The starting design is a 66-residue minibinder that lays two helices against a DUF302 domain-containing protein from Pseudomonadota.

Target sequence: MKKHLVLLILAFASGAVSAVQSDTPAEVSAAIGRQGANVFFRSLDEAAVDRLFDRIGAGRADWVALAPKLAEGADGANAEGLGIALAYALPRNPAAVLKVVDPVEGDSHILAISRVCGIPFIEDAPKNYKTKALRAVSAVTTVNRQIKTRCLDALRKS

Starting binder: MRPTGMTIEEILHRIKVGYEKFVERVKEIIENVSNEEEIAELVAHEIRNHIRYLKIQSKKLELKLQ

Structure prediction before any mutation:
């Protein structure tokens, strides 16, 4: 039996695999830090933006916590989508959402309480959303009381 | 039925502000990018995003007019 030395060519995977940059909250935060939120959003196709917003809407605290950084570069459609994503998260993790909402109202305040707590859905809302959101926010004890009260008021008026 | 909490006047205001921001972003691209093909790609992206934005605002208006 004769064995030939097989030269194993290390296929050095190029470090330019961009698909990995959006898989975790830490990777997203790092990508924003390197290039700014505007450039970060421009690097995503529509499906990638939808996945990002689905992850935020699921309500995990580390995904929800990205909202202020993302808001710095969210354009009109992405600004609306980010607010809607936080609205999906609101009944699932109200404490996390209430930590990232903006207490200031105005055109440049895309995470304002009125946007996030105002039931901003333009398609099918989750079943019994208003009742579930009111119940979830009412139960939170670990956040600013004035923000909690203002969110409840916005939900009730919607 | 799930009406948005915004008034018609507030929705129209957002349309106006969104248009102003869109124009500003396009102007920035034209002023700061030198390659013509890159300008076209970036402006096309801005146009697509603005169309999506207007569809959102149109949907809000439809909900208010029901």
């Amino acid at each position: 039996m004769k064995k030939h030395l097989v030269l194993l060519i290390l296929a050095f995977a190029s470090g330019a695999v961009s698909a990995v940059q959006s898989d975790t909250p830490a990777e997203v935060s790092a990508a924003i830090g390197r290039q700014g939120a505007n450039v970060f959003f421009r690097s995503l196709d529509e499906a990638a933006v939808d996945r990002l917003f689905d992850r935020i809407g699921a309500g995990r605290a580390d995904w929800v916590a990205l909202a202020p950084k993302l808001a710095e570069g969210a354009d009109g459609a992405n600004a609306e989508g980010l607010g809607i994503a936080l609205a999906y998260a609101l009944p699932r993790n109200p404490a996390a959402v209430l930590k990232v909402v903006d207490p200031v109202e105005g055109d440049s305040h895309i995470l304002a309480i009125s946007r996030v707590c105002g039931i901003p859905f333009i398609e099918d809302a989750p079943k019994n959303y208003k009742t579930k959101a009111l119940r979830a926010v009412s139960a939170v004890t670990t956040v600013n009381r004035q923000i909690k009260t203002r969110c409840l008021d916005a939900l009730r008026k919607s | 039925m799930r009406p948005t909490g915004m008034t018609i006047e507030e929705i129209l205001h957002r349309i106006k502000v969104g248009y102003e921001k869109f124009v500003e972003r396009v102007k920035e691209i034209i002023e700061n990018v030198s390659n013509e093909e890159e300008i076209a790609e970036l402006v096309a992206h801005e146009i697509r995003n603005h169309i999506r934005y207007l569809k959102i605002q149109s949907k809000k208006l439809e909900l208010k007019l029901q």

The binder's first helix faces target Asp75, Glu80, Asp107 and Arg115. Its second runs from target Arg42, across Gly76, Ala77 and Glu80, to Ile122. All structures and effects on binding described here are computed rather than measured. Each step is compared with the parent sequence, the best design up to that point, and residues belong to the binder unless assigned to the target.

## Step 1: Tyr53Trp

With Tyr53Trp, predicted binding is weaker, and the change is dropped. Tyr53 rests against target Gly76 and Glu80. The larger indole may not fit there, but the variant cannot be placed reliably, so its contacts are unknown.

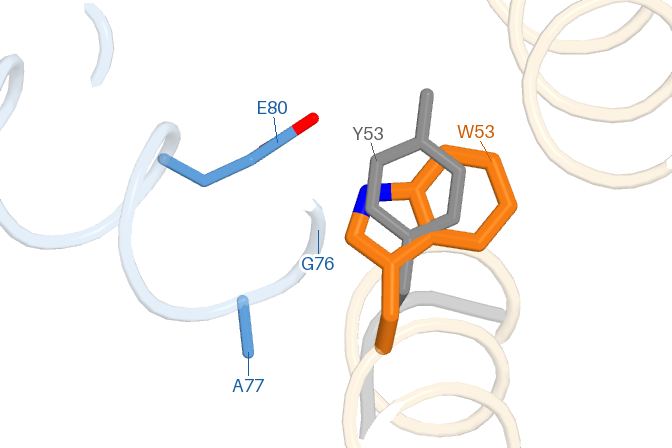
Tyr53Trp beside target Gly76, Ala77 and Glu80, with the old side chain gray, the new one orange and target residues blue. The close-ups each come from a single predicted structure, whose polar contacts are dashed; the text follows the consensus of the predictions, so the two can differ.

## Step 2: His45Tyr

His45Tyr is predicted to bind far more tightly and becomes the parent sequence. Both rings lie against target Arg42, but tyrosine adds a hydrogen bond to target Asn78, probably because its hydroxyl reaches farther. Elsewhere, Met1 comes into contact with target Asp124.

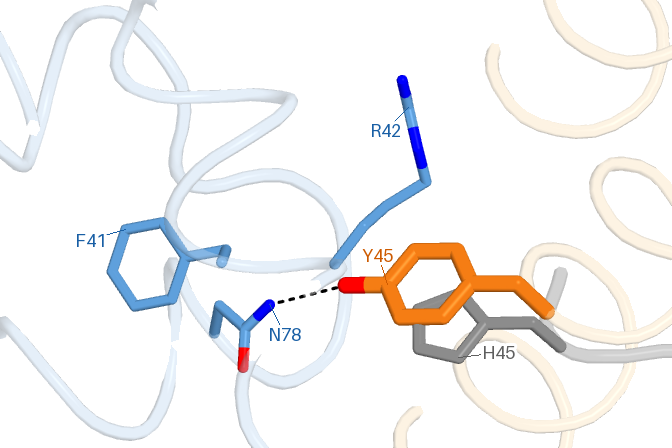
His45Tyr with target Phe41, Arg42 and Asn78.

## Step 3: Arg14Leu

Arg14Leu comes out behind in the prediction and is set aside. Arg14, on the first helix, forms a salt bridge with target Glu80 despite lying near the positive target Arg115. Leucine only grazes both, so the lost ion pair may outweigh any relief from repulsion. Met1 also loses its contact, and Gly5 its backbone hydrogen bond to target Ile119.

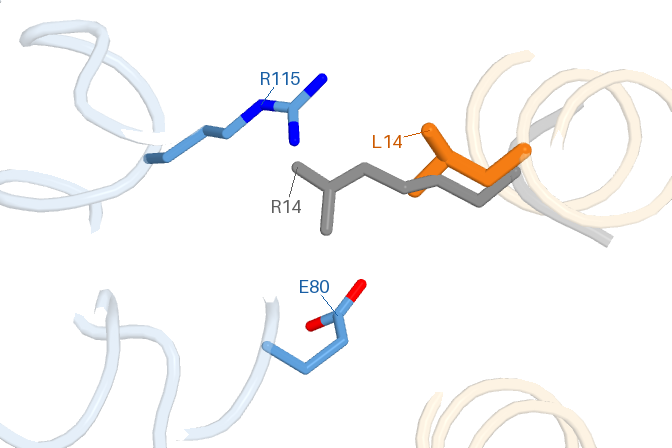
Arg14Leu with target Glu80 and Arg115.

## Step 4: Asn49Glu

Asn49Glu is predicted to destabilize the complex and is not kept. From the second helix, Asn49 hydrogen-bonds to the backbone of target Asp75 and Ala77. Glutamate, whose charged side chain cannot donate a hydrogen bond, merely brushes target Asn78. Lys21 gains a salt bridge with target Asp75, but it and Val17 lose their contacts with target Asp107, and Met1 leaves target Asp124.

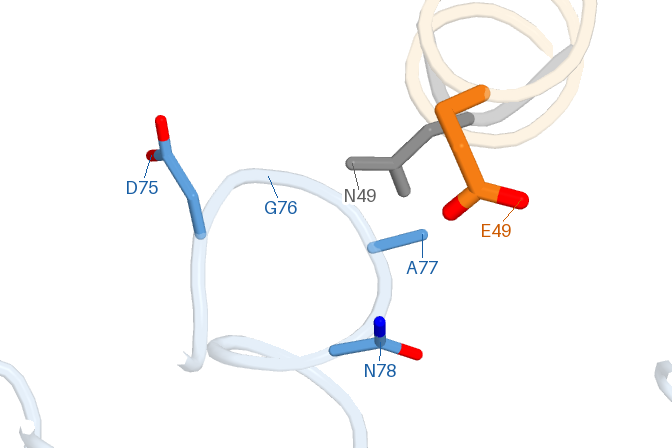
Asn49Glu with target Asp75, Gly76, Ala77 and Asn78.

## Step 5: Asn49His + Tyr53Phe

Asn49His + Tyr53Phe leaves predicted binding about the same, so the parent sequence stands. His49 hydrogen-bonds to both backbone and side chain of target Asp75, while Phe53 stays on target Gly76 and Ala77 but leaves Glu80. Lys21 and Arg25 lose contacts, and Tyr45 its bond to target Asn78, so gains and losses may cancel.

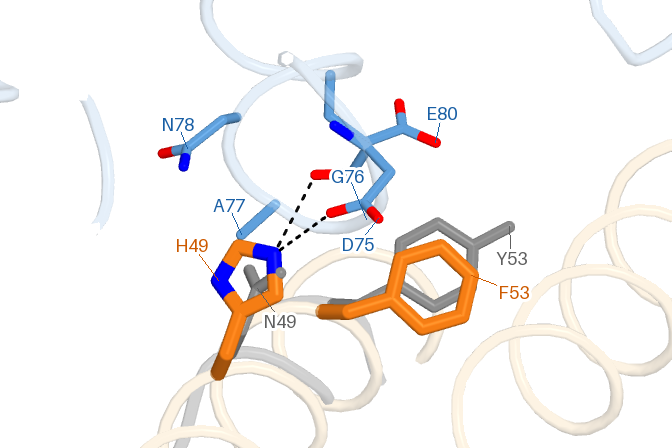
Asn49His + Tyr53Phe with target Asp75, Gly76, Ala77, Asn78 and Glu80.

## Step 6: Gly5Ala

The Gly5Ala variant is predicted to bind more weakly, and glycine stays. In the N-terminal loop, Gly5 pairs its backbone with that of target Ile119. Alanine touches target Ser158 instead, suggesting that even a methyl group disturbs the close approach of the two chains.

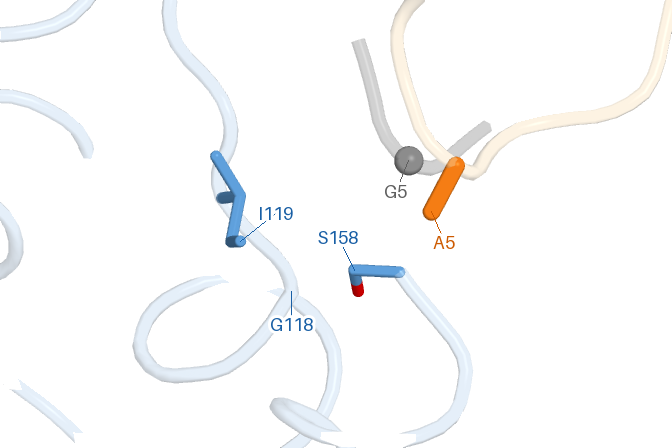
Gly5Ala with target Gly118, Ile119 and Ser158.

## Step 7: Gly5Leu + Arg52His

Predicted binding is weaker for Gly5Leu + Arg52His, and neither change is retained. Leucine, like alanine, trades the backbone bond for contact with target Ser158. His52 meets target Ala77, whereas the longer arginine reaches target Glu46. The loop change could explain the loss, but the effect of His52 is not isolated.

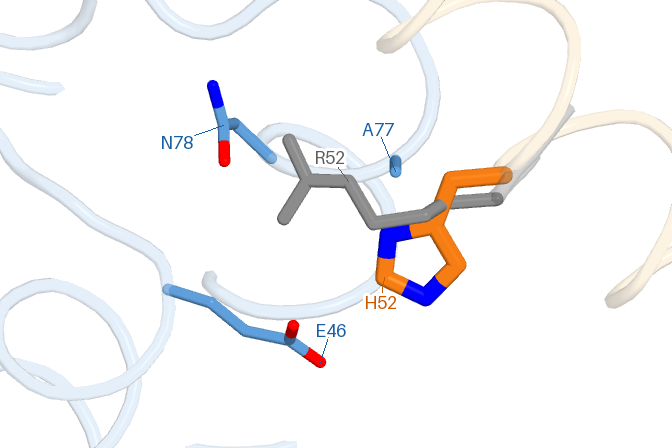
Arg52His with target Glu46, Ala77 and Asn78.

## Step 8: Pro3Gly

Pro3Gly is predicted to stabilize the complex and is carried forward. Pro3 has no persistent contact, and glycine itself only skims the target loop around Phe121. Its neighbours do more: Arg2 forms a salt bridge with target Asp124 as Met1 lets go, and Thr4 makes a backbone hydrogen bond with target Phe121. Removing the rigid proline plausibly lets the loop settle against the target.

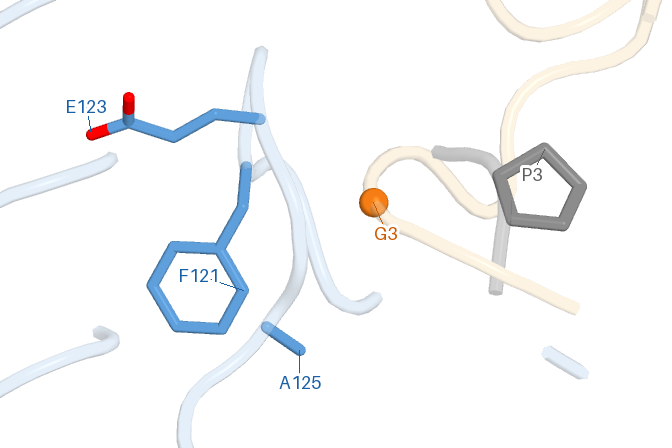
Pro3Gly, with the old binder laid onto the new pose, beside target Phe121, Glu123 and Ala125.

## Step 9: Tyr53Phe + Lys60Arg

Tyr53Phe + Lys60Arg comes out ahead in the prediction, and both changes enter the parent sequence. Phe53 preserves the contacts with target Gly76, Ala77 and Glu80, so the hydroxyl appears dispensable. Arg60 keeps the salt bridge to target Glu80 and exchanges contact with target Ile122 for a hydrogen bond to the backbone of target Pro120. The backbone bond to target Phe121 shifts from Thr4 to Gly3. Arginine's added bond may help, but neither change can be credited alone.

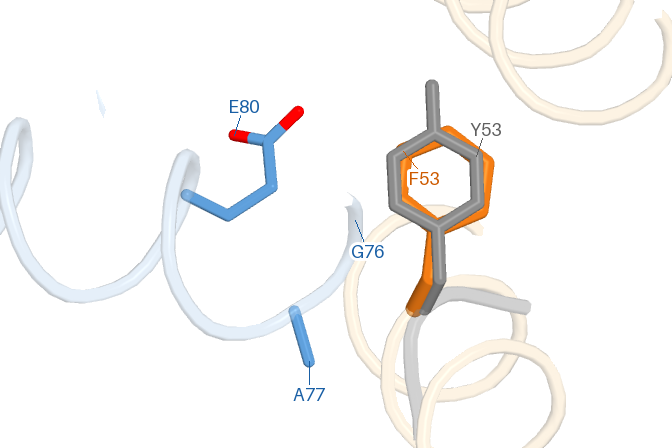
Tyr53Phe with target Gly76, Ala77 and Glu80.

## Step 10: His13Asn + Glu62Lys

His13Asn + Glu62Lys is about level in the prediction and is not adopted. His13 lies against target Asp107 and hydrogen-bonds to it, whereas asparagine hardly reaches it, which suggests that this contact contributes little. Position 62 has no lasting target contact with either charge.

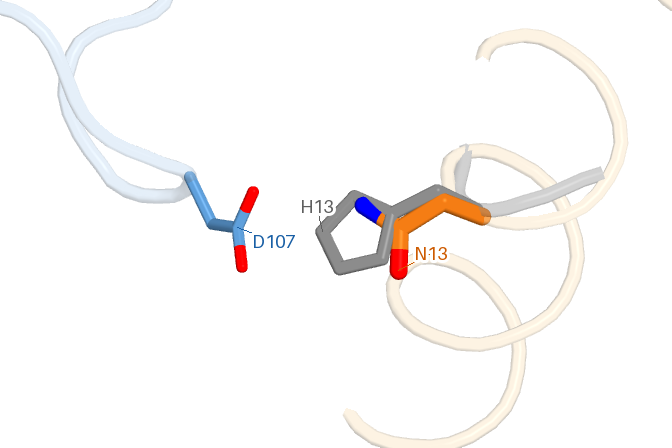
His13Asn with target Asp107.

## Step 11: Arg14Asp

Arg14Asp makes little difference to predicted binding, so arginine remains. Aspartate forms a salt bridge with target Arg115 while lying near the acidic target Glu80 and Asp107, roughly mirroring arginine's situation. Either charge finds a partner here, which may explain why reversal is tolerated and leucine is not.

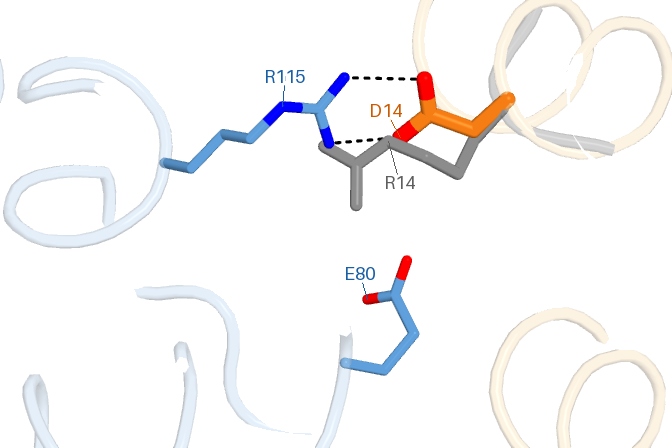
Arg14Asp with target Glu80 and Arg115.

## Step 12: Arg14Trp + Arg25Tyr

Arg14Trp + Arg25Tyr is predicted to bind more weakly and is discarded. Trp14 leans on target Asp107 and Arg115 but forms no salt bridge, while Tyr25 touches target Asp75 as arginine does. The result fits a preference for charge at position 14, although losing a positive charge at 25 may also matter.

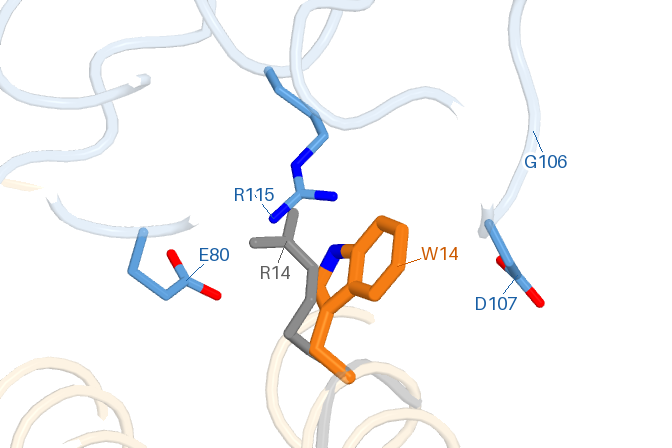
Arg14Trp with target Glu80, Gly106, Asp107 and Arg115.

## Step 13: His13Lys

With His13Lys, predicted binding is essentially unchanged, and histidine stays. Lysine makes only glancing contact with target Asp107, so the histidine's hydrogen bond again seems expendable.

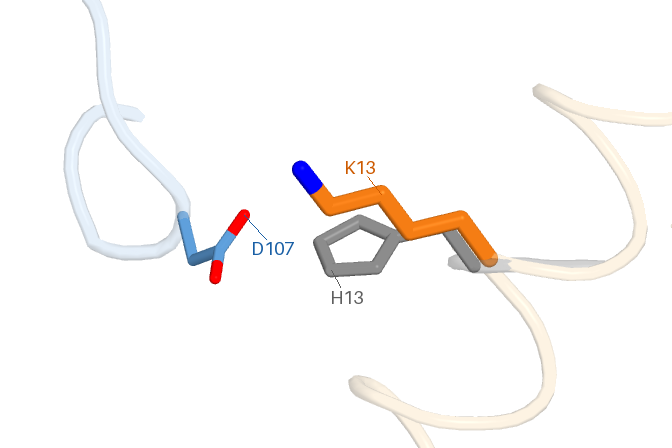
His13Lys with target Asp107.

## Step 14: His13Lys + Arg60Phe

His13Lys + Arg60Phe is predicted to destabilize the complex, leaving the parent sequence in place. Here Lys13 does form a salt bridge with target Asp107. Phe60 sits against target Pro120 and Ile122 but gives up the salt bridge to target Glu80 and the bond to the target backbone. Since His13Lys alone is neutral, the loss probably arises at position 60.

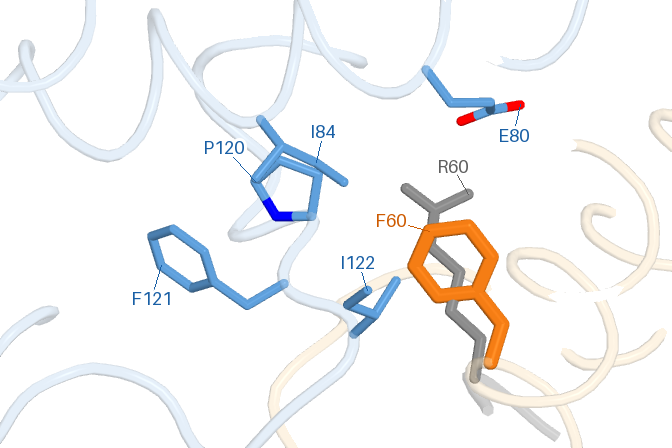
Arg60Phe with target Glu80, Ile84, Pro120, Phe121 and Ile122.

## Step 15: Arg25Lys + Gln57Met

Arg25Lys + Gln57Met roughly ties with the parent sequence in the prediction and is not taken up. Lys25 turns a packing contact with target Asp75 into a salt bridge, while Met57 replaces a hydrogen bond to target Glu80 with packing. The changes may each be neutral or may offset one another.

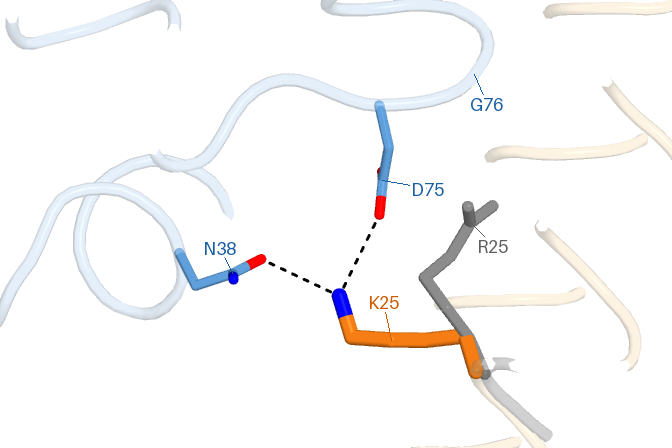
Arg25Lys with target Asn38, Asp75 and Gly76.

## Step 16: His13Arg

His13Arg has no appreciable effect on predicted binding and is not kept. Arginine replaces histidine's hydrogen bond and packing with a salt bridge to the same residue, target Asp107. The contacts do not explain why this ion pair brings no gain.

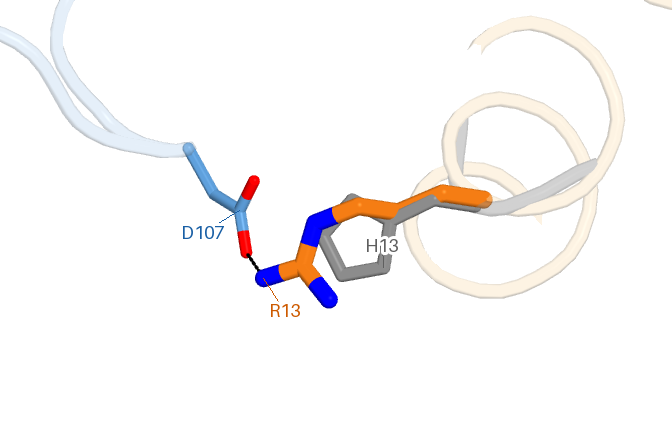
His13Arg with target Asp107.

## The final design and what the target favors

The best design in the series is that of step 9, which carries Pro3Gly + His45Tyr + Tyr53Phe + Lys60Arg and is predicted to bind far more tightly than the start. Its interface is modelled with confidence.

Final binder: MRGTGMTIEEILHRIKVGYEKFVERVKEIIENVSNEEEIAELVAYEIRNHIRFLKIQSKRLELKLQ

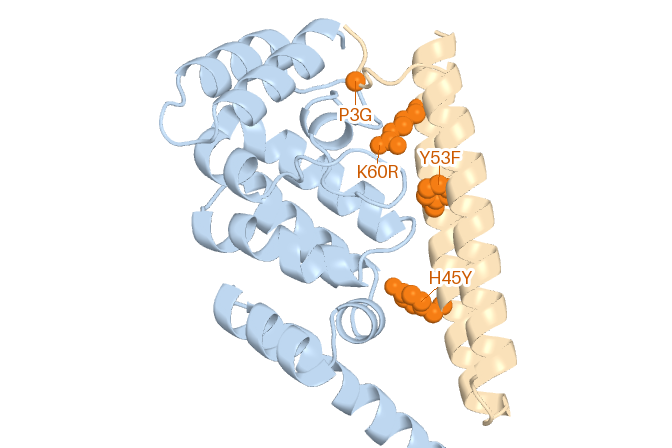
The final complex, with the target pale blue, the binder pale orange and the side chains that differ from the start as orange spheres.

On the second helix, the predictions favor tyrosine at 45, spanning target Arg42 and Asn78, and a hydrogen-bond donor such as asparagine at 49, facing the target backbone. They also favor phenylalanine at 53, over target Gly76 and Ala77, together with arginine at 60, linking target Glu80 and Pro120. Ile56, Lys59 and Leu63 cover target Ile122 in the model, although none is varied here.

In the N-terminal loop, glycines at 3 and 5 are preferred, apparently because they allow backbone pairing with the target loop from Gly118 to Phe121. On the first helix, position 14 does best with a charged side chain of either sign, whereas 13 accepts several polar residues. The predictions argue against proline at 3, added bulk at 5, glutamate at 49, tryptophan at 53, and hydrophobic replacements for the salt-bridging residues at 14 and 60.